Student: The target is an FHA domain-containing protein from Agromyces, and the sequence used may be one domain of it: MVFGSGLVGRNPVAQPGEHFDHLVQIADRTLSVSKTHLEFGEHDGILWVADRFSGNGTIVRRPDDGALRCEPGRRYLVPRGSRVELASQFFEVG
The binder is an antibody Fv, and its starting heavy (HC) and light (LC) chains are: VH: EVQLVESGGGLVQPGGSLRLSCAASGFTFSDYYIHWVRQSPGKGLEWVARIYPKVGSTRYADSVKGRFTISADTSKNTAYLQMNSLRAEDTAIYYCSRQLLPGSSAFDYWGQGTLVTVSS VL: DIQMTQSPILLSASVGDRVTITCRASQDILYFLAWYQQRTNGSPRLLIYSATNLQSGVPSRFSGSRSGTDFTLTISSLQPEDIADYYCQQLFNVPYTFGAGTKVEIK

Folding the sequences together gives this model.
């Protein structure tokens, strides 16, 4: 199965030479989510995320343990049922 | 055209220091990870260090932590590797290379390398 | 740290042969693998990125494939200019480790 990659943020923009299938905009009235906050991709049904050096960081909450604050630029596998938090906003992996 | 040019290699005694330079042109320097990779007959290719010049974030191989420092001067489009407390095992050709941030699965451009020899 | 086990160390083949080089990752790295060519006295040259994608300017006789943590570089018809060392590299996370290399020569 061919999968997609993308950026998430308040106003995500790819850098020159980057190619993403999805640019996902999150409304955030508090301005706590960075313009380009994190990157994600899916391959073989496995999601990964990487923090794009965001101001407030990215947290991954896996179903079977506590929160993990992402090291910027490091990829983390995100199992189904996890929550990915971007400062005051989040999405859940289904 | 993208170019990376290493300089600063040479012969140095164990315990000595050298600073390598990687002059970059043909691309927006701050947008890319810049890496140092070394190559020796006994160990092949070994990643050494990375910097993201836009924010100054650095990462190092365990074999060089505490001895080597990667840095960048964005006004000169140049990355540096300060190598202290050099050991014989640091003898290698040192390359700098470029990696586009997370969408890239490769080091797409490499310099010609600069030789560092650590010997008495 | 992620280890990349590359084989064979030495590959002797005739012009026109199909040759295959493999790398195995010690853990799942998805598609974050690159293949490089290095000719004598040259710098590494990118051949394949993201495990299967041919870099611009690289001849179409080169291809890459992935099956789980096993990765393969294939040269469909070996040419004299393909005499070189070949390396895989994982780019999933630091440290960005390389395989030990494969020397390809003409017998």
């Amino acid at each position: 199965m061919v999968f997609g990659s993308g950026l998430v943020g308040r106003n995500p923009v790819a850098q020159p030479g980057e190619h993403f299938d999805h640019l996902v905009q999150i409304a955030d009235r508090t301005l706590s989510v960075s313009k380009t906050h994190l990157e994600f991709g899916e391959h073989d049904g496995i999601l990964w995320v990487a923090d794009r050096f965001s101001g407030n960081g990215t947290i991954v909450r896996r179903p079977d343990d506590g929160a993990l604050r992402c090291e910027p630029g490091r990829r983390y596998l995100v199992p189904r049922g996890s929550r990915v938090e971007l400062a005051s906003q989040f999405f859940e992996v289904g | 055209e993208v170019q990376l040019v290493e300089s600063g290699g040479g012969l140095v005694q164990p315990g000595g220091s050298l600073r390598l330079s990687c002059a970059a042109s043909g691309f927006t320097f701050s947008d890319y990870y810049i890496h140092w990779v070394r190559q020796s007959p006994g160990k092949g290719l070994e990643w050494v260090a990375r910097i993201y010049p836009k924010v100054g974030s650095t990462r190092y191989a365990d074999s060089v932590k505490g001895r080597f420092t990667i840095s960048a001067d964005t006004s000169k489009n140049t990355a540096y590797l300060q190598m202290n407390s050099l050991r014989a095992e640091d003898t290698a050709i040192y390359y700098c290379s470029r990696q586009l941030l997370p969408g890239s699965s490769a080091f797409d451009y490499w310099g010609q390398g600069t030789l560092v020899t650590v010997s008495s | 740290d992620i280890q990349m086990t590359q084989s064979p160390i030495l590959l002797s083949a005739s012009v026109g042969d199909r040759v295959t080089i493999t790398c195995r990752a010690s853990q799942d790295i998805l598609y974050f693998l690159a293949w490089y060519q290095q000719r004598t006295n040259g710098s590494p040259r990118l051949l394949i990125y993201s495990a299967t994608n041919l870099q611009s300017g690289v001849p179409s006789r080169f291809s890459g494939s992935r099956s789980g943590t096993d990765f393969t570089l294939t040269i469909s018809s070996l040419q004299p200019e393909d005499i070189a060392d070949y390396y895989c590299q994982q780019l999933f996370n630091v440290p960005y480790t390389f395989g030990a290399g494969t020397k390809v020569e003409i017998k």
Which part of the target does the antibody cover?

Tutor: FHA domains are best known for recognising phosphothreonine-containing peptides. In the modelled complex, HC sits over the loop around the target's Gln15 to Phe20, over Arg52 and Phe53, and over Glu71 and Pro72. LC covers His43, Asp44, Trp48 and the stretch from Arg74 to Leu77. Residues are numbered sequentially along each chain. Everything here, structures and effects on binding alike, is a model's prediction, and no experiment has checked it.

Student: Start with HC Arg59Tyr in CDR-H2. What does the arginine do?

Tutor: Arg59 lies against the target's Glu71, forms a salt bridge with it, and hydrogen-bonds to the backbone of Pro72. The mutation is predicted to leave binding about the same, so the baseline stays. Tyr59 still rests on Glu71 but loses the salt bridge and the hydrogen bond, and HC Pro102 loses its packing on Glu39. Perhaps the tyrosine's large surface makes up for the missing charge pair.

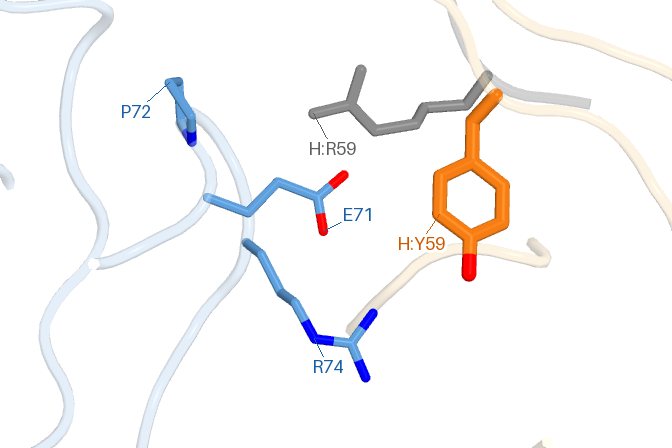
HC Arg59Tyr in close-up with the target's Glu71, Pro72 and Arg74; the old side chain is gray, the new one orange and the target's residues blue. Each close-up shows one of several predicted models, with close polar atoms joined by dashes; the text counts only contacts that most of the models share.

Student: What about HC Asp31Asn, in CDR-H1?

Tutor: Asp31 packs against the target's Gln15. Swapping it for asparagine gives no clear predicted change, and the baseline is kept. Asn31 makes the same contact, while HC Pro102 again loses its packing on Glu39. The two side chains are nearly the same size, which probably explains why the contact survives.

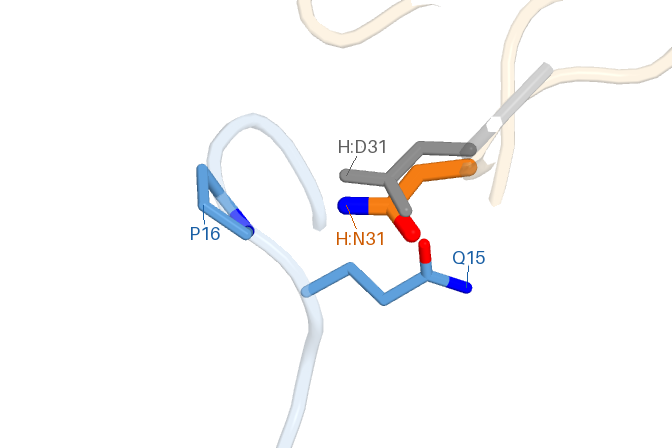
HC Asp31Asn in close-up, with the target's Gln15 and Pro16.

Student: In CDR-H3, HC Gly103Arg puts a long, charged side chain where there was none. What is nearby?

Tutor: Gly103 just grazes the target's Phe20 and Glu39. The predicted effect is neutral, and the baseline does not move. That is surprising given the new contacts: Arg103 packs on Phe20 and Glu39, hydrogen-bonds to Ser5 and to the backbone of His19, and its own backbone hydrogen-bonds to Glu39. The contacts don't show why so many additions bring no predicted gain.

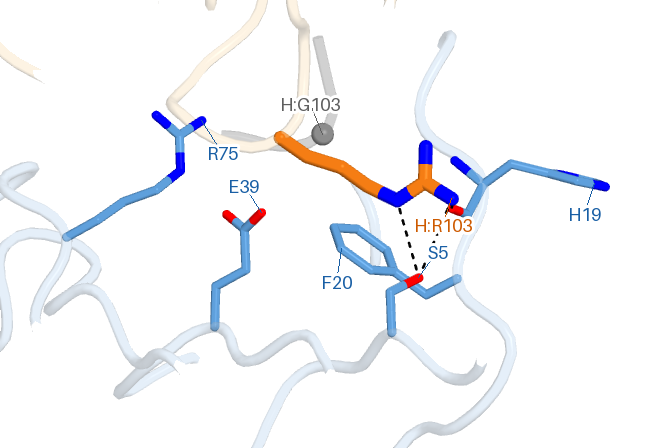
HC Gly103Arg in close-up, with the target's Ser5, His19, Phe20, Glu39 and Arg75.

Student: The following design carries two mutations, HC Leu100Phe/LC Tyr31Lys. What do the originals touch?

Tutor: Leu100, in CDR-H3, packs on the target's Gly17, and Tyr31, in CDR-L1, packs on His43. Together the mutations are predicted to impair binding, so the baseline remains. The model no longer places the complex with confidence, which leaves no new contacts to interpret. Since the two changes came together, neither can be singled out for blame.

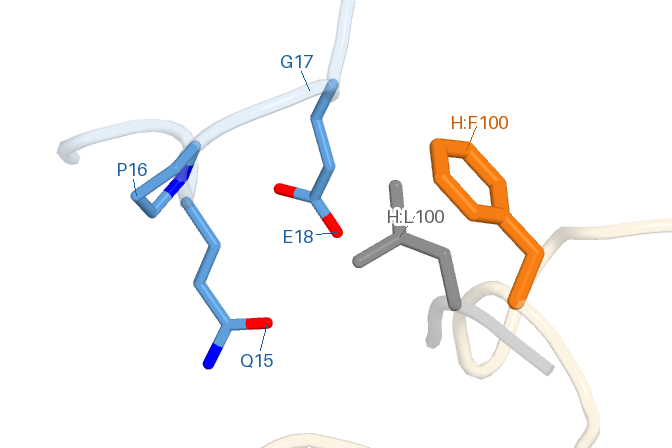
HC Leu100Phe in close-up, with the target's Gln15, Pro16, Gly17 and Glu18.

Student: Next is LC Leu30Tyr, also in CDR-L1. Could a larger, aromatic residue work there?

Tutor: Leu30 packs on the target's Trp48. Replacing it with tyrosine is predicted to diminish binding, and the baseline carries on unchanged. The new side chain has no reliable placement. Tyrosine is bulkier than leucine, so it may simply be too large for this spot.

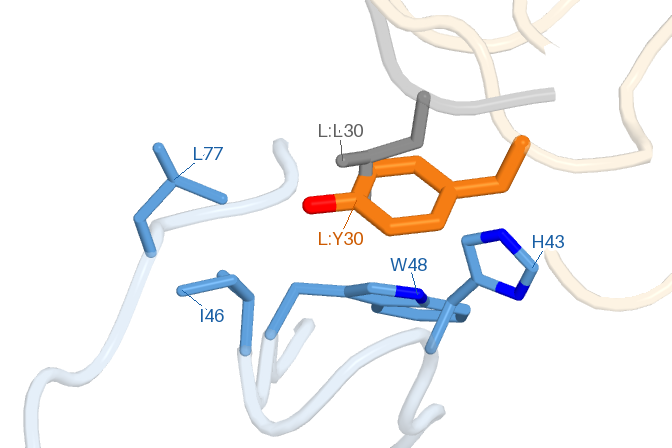
LC Leu30Tyr in close-up, with the target's His43, Ile46, Trp48 and Leu77.

Student: And its neighbour, LC Phe32Glu?

Tutor: Phe32 packs on both Trp48 and Arg75 of the target. The predicted effect is strongly negative, and the mutation is dropped. No trustworthy contacts remain to describe. A likely reason is the loss of the aromatic ring beside Trp48; having a negative charge near Arg75 evidently doesn't compensate in the model.

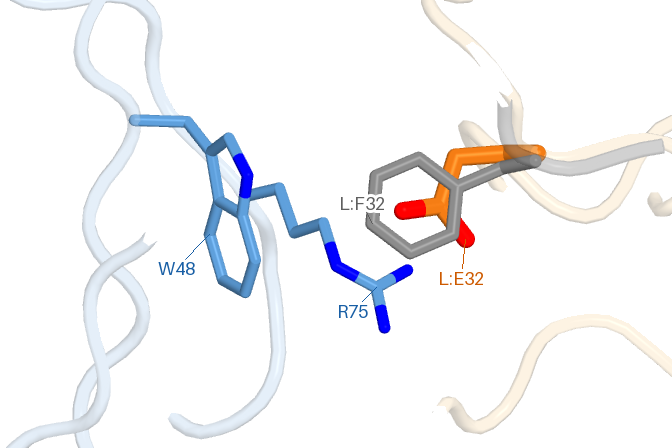
LC Phe32Glu laid onto the earlier design's pose, with the target's Trp48 and Arg75.

Student: Now a pair in the heavy chain, HC Ser57Asp/Ser104Asn. Where do these serines sit?

Tutor: Ser57, in CDR-H2, packs on the target's Phe53. Ser104, in CDR-H3, comes only lightly against Arg75. The pair is predicted to improve binding, and this design becomes the baseline. Asp57 keeps the contact with Phe53, while Asn104 has no lasting contact with the target. Elsewhere, the backbones of HC Asp31 and HC Gly103 gain hydrogen bonds to Gln15 and Arg75. Those may contribute, but the model doesn't reveal which mutation matters.

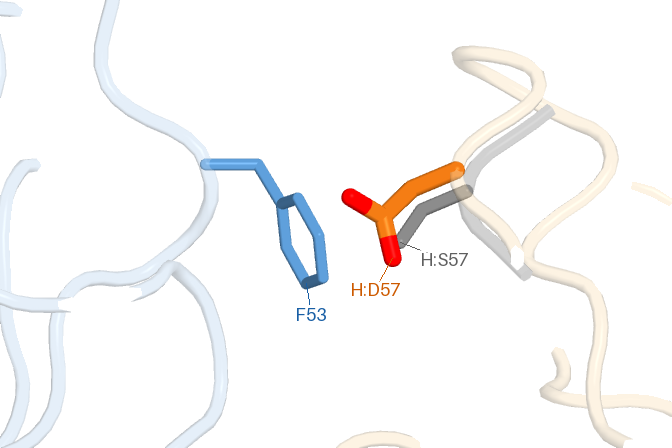
HC Ser57Asp in close-up, with the target's Phe53.

Student: On that baseline, HC Tyr52Asp alters another CDR-H2 residue. What is its role?

Tutor: Tyr52 packs on the target's Phe53. Aspartate here is predicted to impair binding, so the baseline stands. The pose is too uncertain to read contacts from. The probable cause is the swap of a broad aromatic side chain for a small, charged one against a hydrophobic phenylalanine.

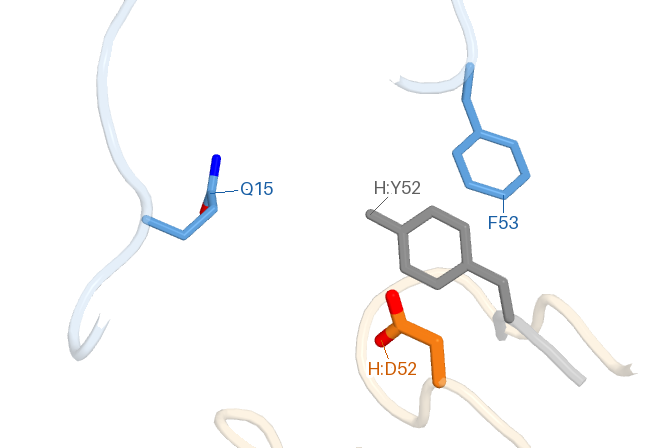
HC Tyr52Asp in close-up, with the target's Gln15 and Phe53.

Student: Then another pair, HC Tyr33Glu/LC Phe92Trp.

Tutor: Tyr33, in CDR-H1, packs on the target's Phe53. Phe92, in CDR-L3, packs on Arg75 and Leu77, and its backbone hydrogen-bonds to Arg75. Overall, binding is predicted to stay about level, and the baseline is retained. Glu33 has no stable contact with the target, whereas Trp92 keeps its predecessor's contacts and adds Trp48. HC Leu101 also gains packing on Glu18, but HC Leu100 loses Gly17 and the Asp31 backbone loses its bond to Gln15. The larger tryptophan may be offsetting the lost tyrosine, though the pair can't prove it.

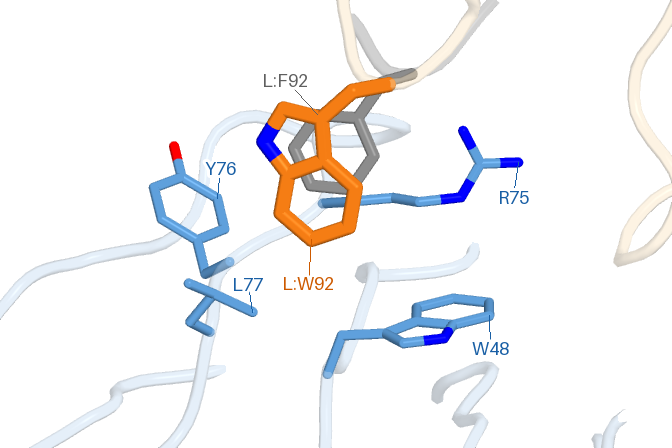
LC Phe92Trp in close-up, with the target's Trp48, Arg75, Tyr76 and Leu77.

Student: What happens with HC Leu101Ile/LC Asn93Arg?

Tutor: Leu101, in CDR-H3, skims the target's Gln15, Glu18, Arg52 and Phe53. Asn93, in CDR-L3, packs on Arg74 and Arg75 and hydrogen-bonds to the backbone of Arg75. The pair is predicted to impair binding severely, and the baseline holds. Neither new residue is placed reliably. Bringing an arginine up to two target arginines could cause charge repulsion, but the isoleucine arrived with it, so the blame stays undivided.

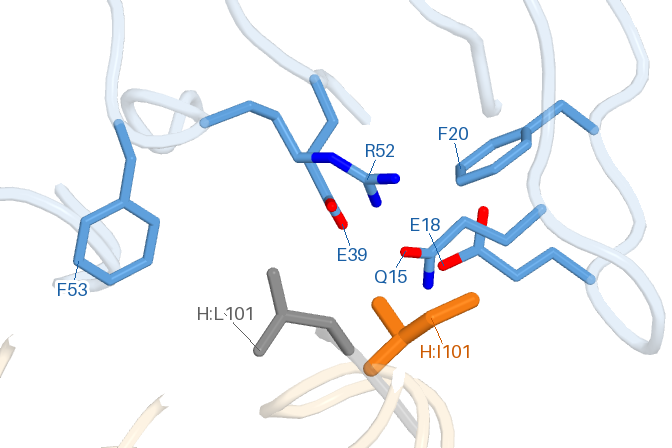
HC Leu101Ile laid onto the earlier design's pose, with the target's Gln15, Glu18, Phe20, Glu39, Arg52 and Phe53.

Student: Back to LC Phe32, this time as Phe32Leu, which at least stays hydrophobic.

Tutor: Phe32 still packs on the target's Trp48 and Arg75. Leucine is predicted to diminish binding greatly, and the baseline is not replaced. Again no dependable contacts emerge. Since glutamate and leucine both do badly here, the position seems to need its aromatic ring, not just a greasy side chain.

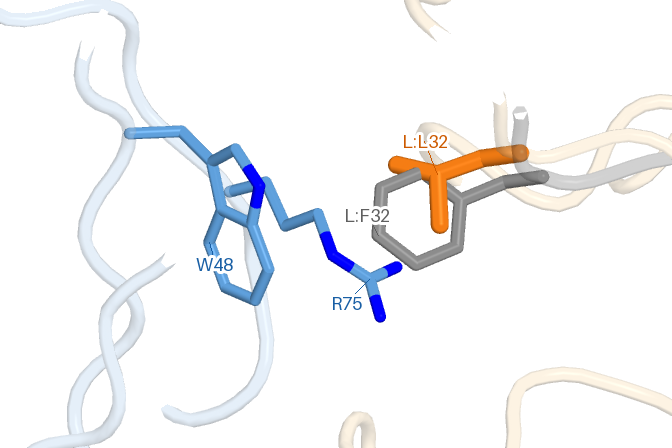
LC Phe32Leu in close-up, with the target's Trp48 and Arg75.

Student: And LC Leu30 again, now as Leu30Thr?

Tutor: Leu30 packs on the target's Trp48. Here the model sees no real difference in binding, and the baseline continues. Thr30 packs on His43 instead, and LC Asp28 picks up packing on Leu77, while the HC Gly103 backbone loses its bond to Arg75. A smaller side chain seems to be tolerated where the bulkier tyrosine was not.

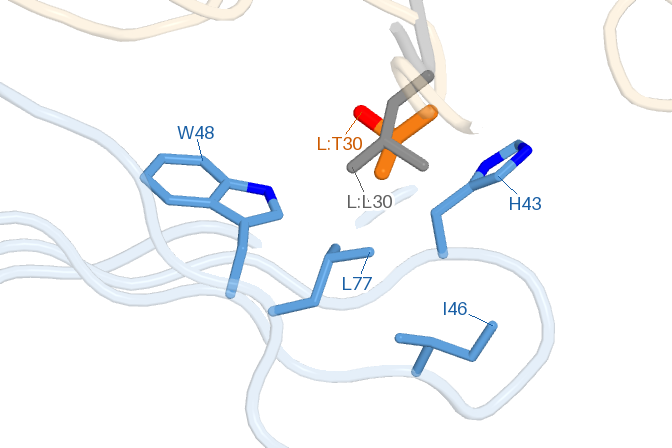
LC Leu30Thr in close-up, with the target's His43, Ile46, Trp48 and Leu77.

Student: HC Asp31Asn has already been seen on the starting design. What does it do on the current baseline?

Tutor: Asp31 now packs on the target's Gln15 and also hydrogen-bonds to it through its backbone. This time the mutation is predicted to improve binding, and it joins the baseline. Asn31 keeps both contacts, so they don't explain the gain. The same change made no clear difference earlier, so its benefit may depend on the surrounding sequence and deserves some caution.

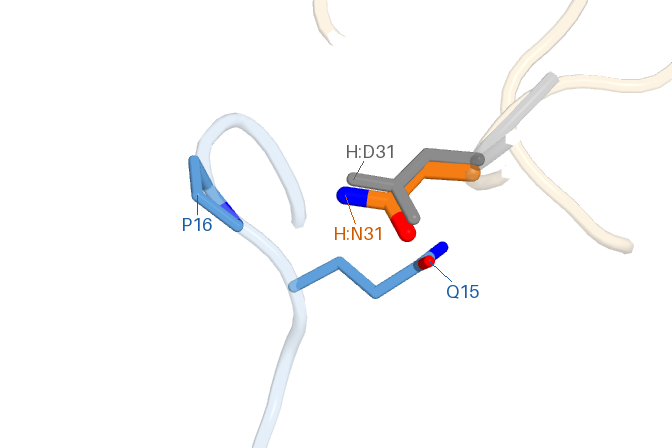
HC Asp31Asn on the later baseline, in close-up with the target's Gln15 and Pro16.

Student: What does HC Pro102Ser change in CDR-H3?

Tutor: Pro102 makes only slight contact with the target's Phe20, Glu39, Arg52 and Arg75. Its replacement by serine is predicted to boost binding, and the design is the new baseline. Ser102 packs on Glu18 and Phe20, and its backbone hydrogen-bonds to Glu18. LC Tyr31 also gains packing and a hydrogen bond with Trp48, while the Asn31 backbone gives up its bond to Gln15. Serine is smaller and less rigid than proline, which may let the loop settle closer to the target.

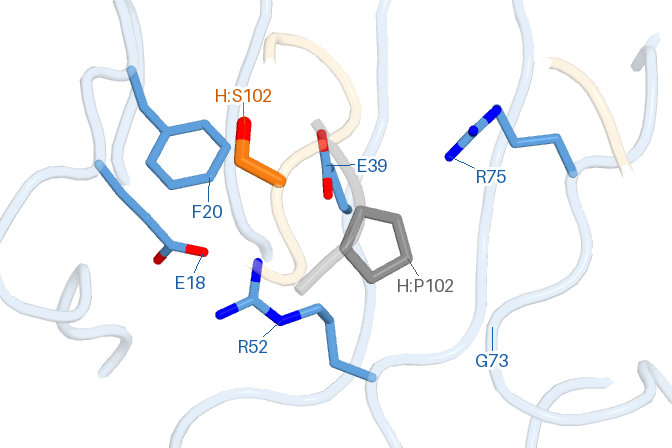
HC Pro102Ser in close-up, with the target's Glu18, Phe20, Glu39, Arg52, Gly73 and Arg75.

Student: LC Thr52Ser moves to CDR-L2. Is that near the target?

Tutor: Thr52 has no lasting contact with it. Binding is predicted to be essentially unchanged, and the baseline stays put. Ser52 comes near Met1 without real packing, and LC Leu30 gains packing on Leu77. A small change at the edge of the interface would be expected to matter little.

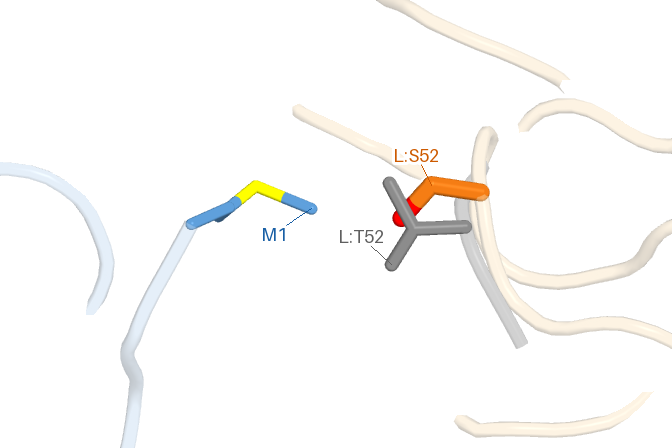
LC Thr52Ser in close-up, with the target's Met1.

Student: And LC Ile29Val, in CDR-L1?

Tutor: Ile29 doesn't touch the target steadily either. The mutation has no clear predicted effect, and the baseline is kept. Val29 makes no steady contact, though LC Tyr31 loses its packing and hydrogen bond with Trp48. Valine is only slightly smaller than isoleucine, which fits the flat result.

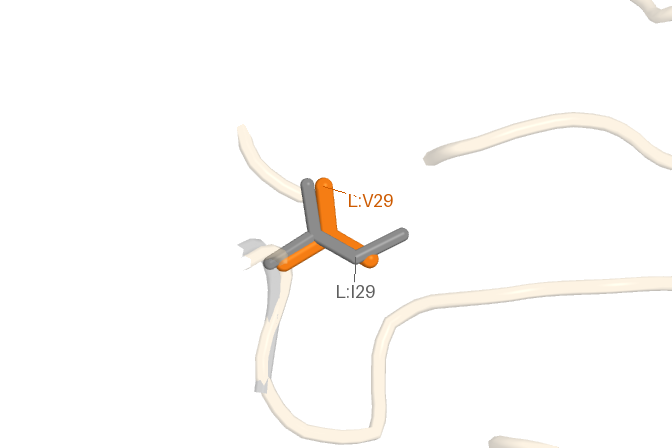
LC Ile29Val in close-up, with no target residue near enough to be drawn.

Student: HC Tyr33Ser tests the CDR-H1 tyrosine alone. What is at stake?

Tutor: Tyr33 packs on the target's Phe53. Serine is predicted to impair binding drastically, so the baseline is unchanged. Ser33 reaches nothing steadily, and LC Tyr31 loses its packing on Trp48; a new hydrogen bond from HC Asn104 to Ser5 doesn't make up for this. Serine is probably too small to cover Phe53.

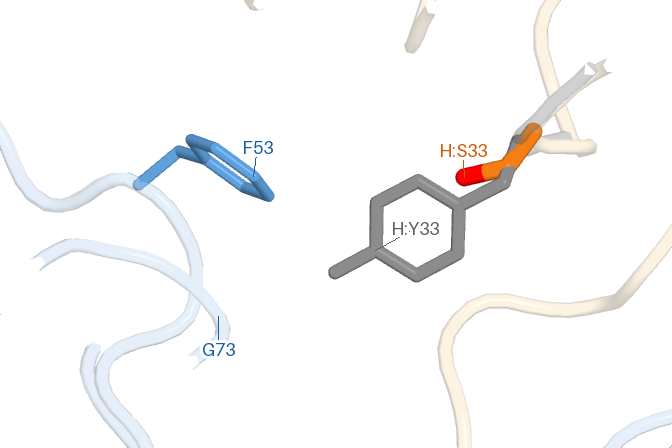
HC Tyr33Ser in close-up, with the target's Phe53 and Gly73.

Student: So which design is the best overall?

Tutor: It is the one with HC Asp31Asn/Ser57Asp/Pro102Ser/Ser104Asn and an unchanged light chain, predicted to bind far better than the start: VH: EVQLVESGGGLVQPGGSLRLSCAASGFTFSNYYIHWVRQSPGKGLEWVARIYPKVGDTRYADSVKGRFTISADTSKNTAYLQMNSLRAEDTAIYYCSRQLLSGNSAFDYWGQGTLVTVSS VL: DIQMTQSPILLSASVGDRVTITCRASQDILYFLAWYQQRTNGSPRLLIYSATNLQSGVPSRFSGSRSGTDFTLTISSLQPEDIADYYCQQLFNVPYTFGAGTKVEIK

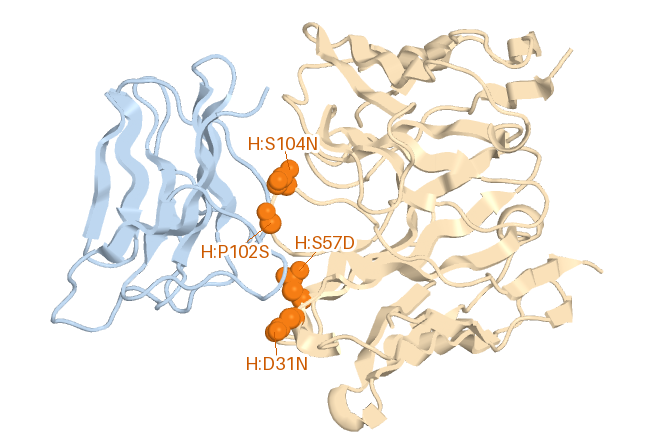
The whole final complex, with the target pale blue, the binder pale orange and the side chains that differ from the start shown as orange spheres.

Student: What does this target want from a binder?

Tutor: The predictions favor aromatic side chains at a few key positions. HC Tyr33 and Tyr52 cover the target's Phe53, and LC Phe32 covers Trp48 and Arg75. Small or charged replacements at these places are best avoided, as is leucine at LC 32. One doubt remains: glutamate at HC 33 came out neutral when paired with LC Phe92Trp.

LC 30 accepts leucine or threonine but not the bulkier tyrosine. At HC 102, small, flexible serine is favored over proline beside Glu18 and Phe20. Asparagine at HC 31 is neutral or helpful, depending on the background. Asp57 and Asn104 in HC are favored as a pair, with their separate shares unknown.

HC Arg59 pairs with Glu71, yet tyrosine does about as well there, so that salt bridge doesn't look essential. LC Arg66 hydrogen-bonds to His43 and forms a salt bridge with Asp44, but no mutation tests it. Caution also suits HC Leu100 and Leu101 and LC Tyr31 and Asn93: changes there are predicted to do harm, but always in pairs, so no single residue can be held responsible.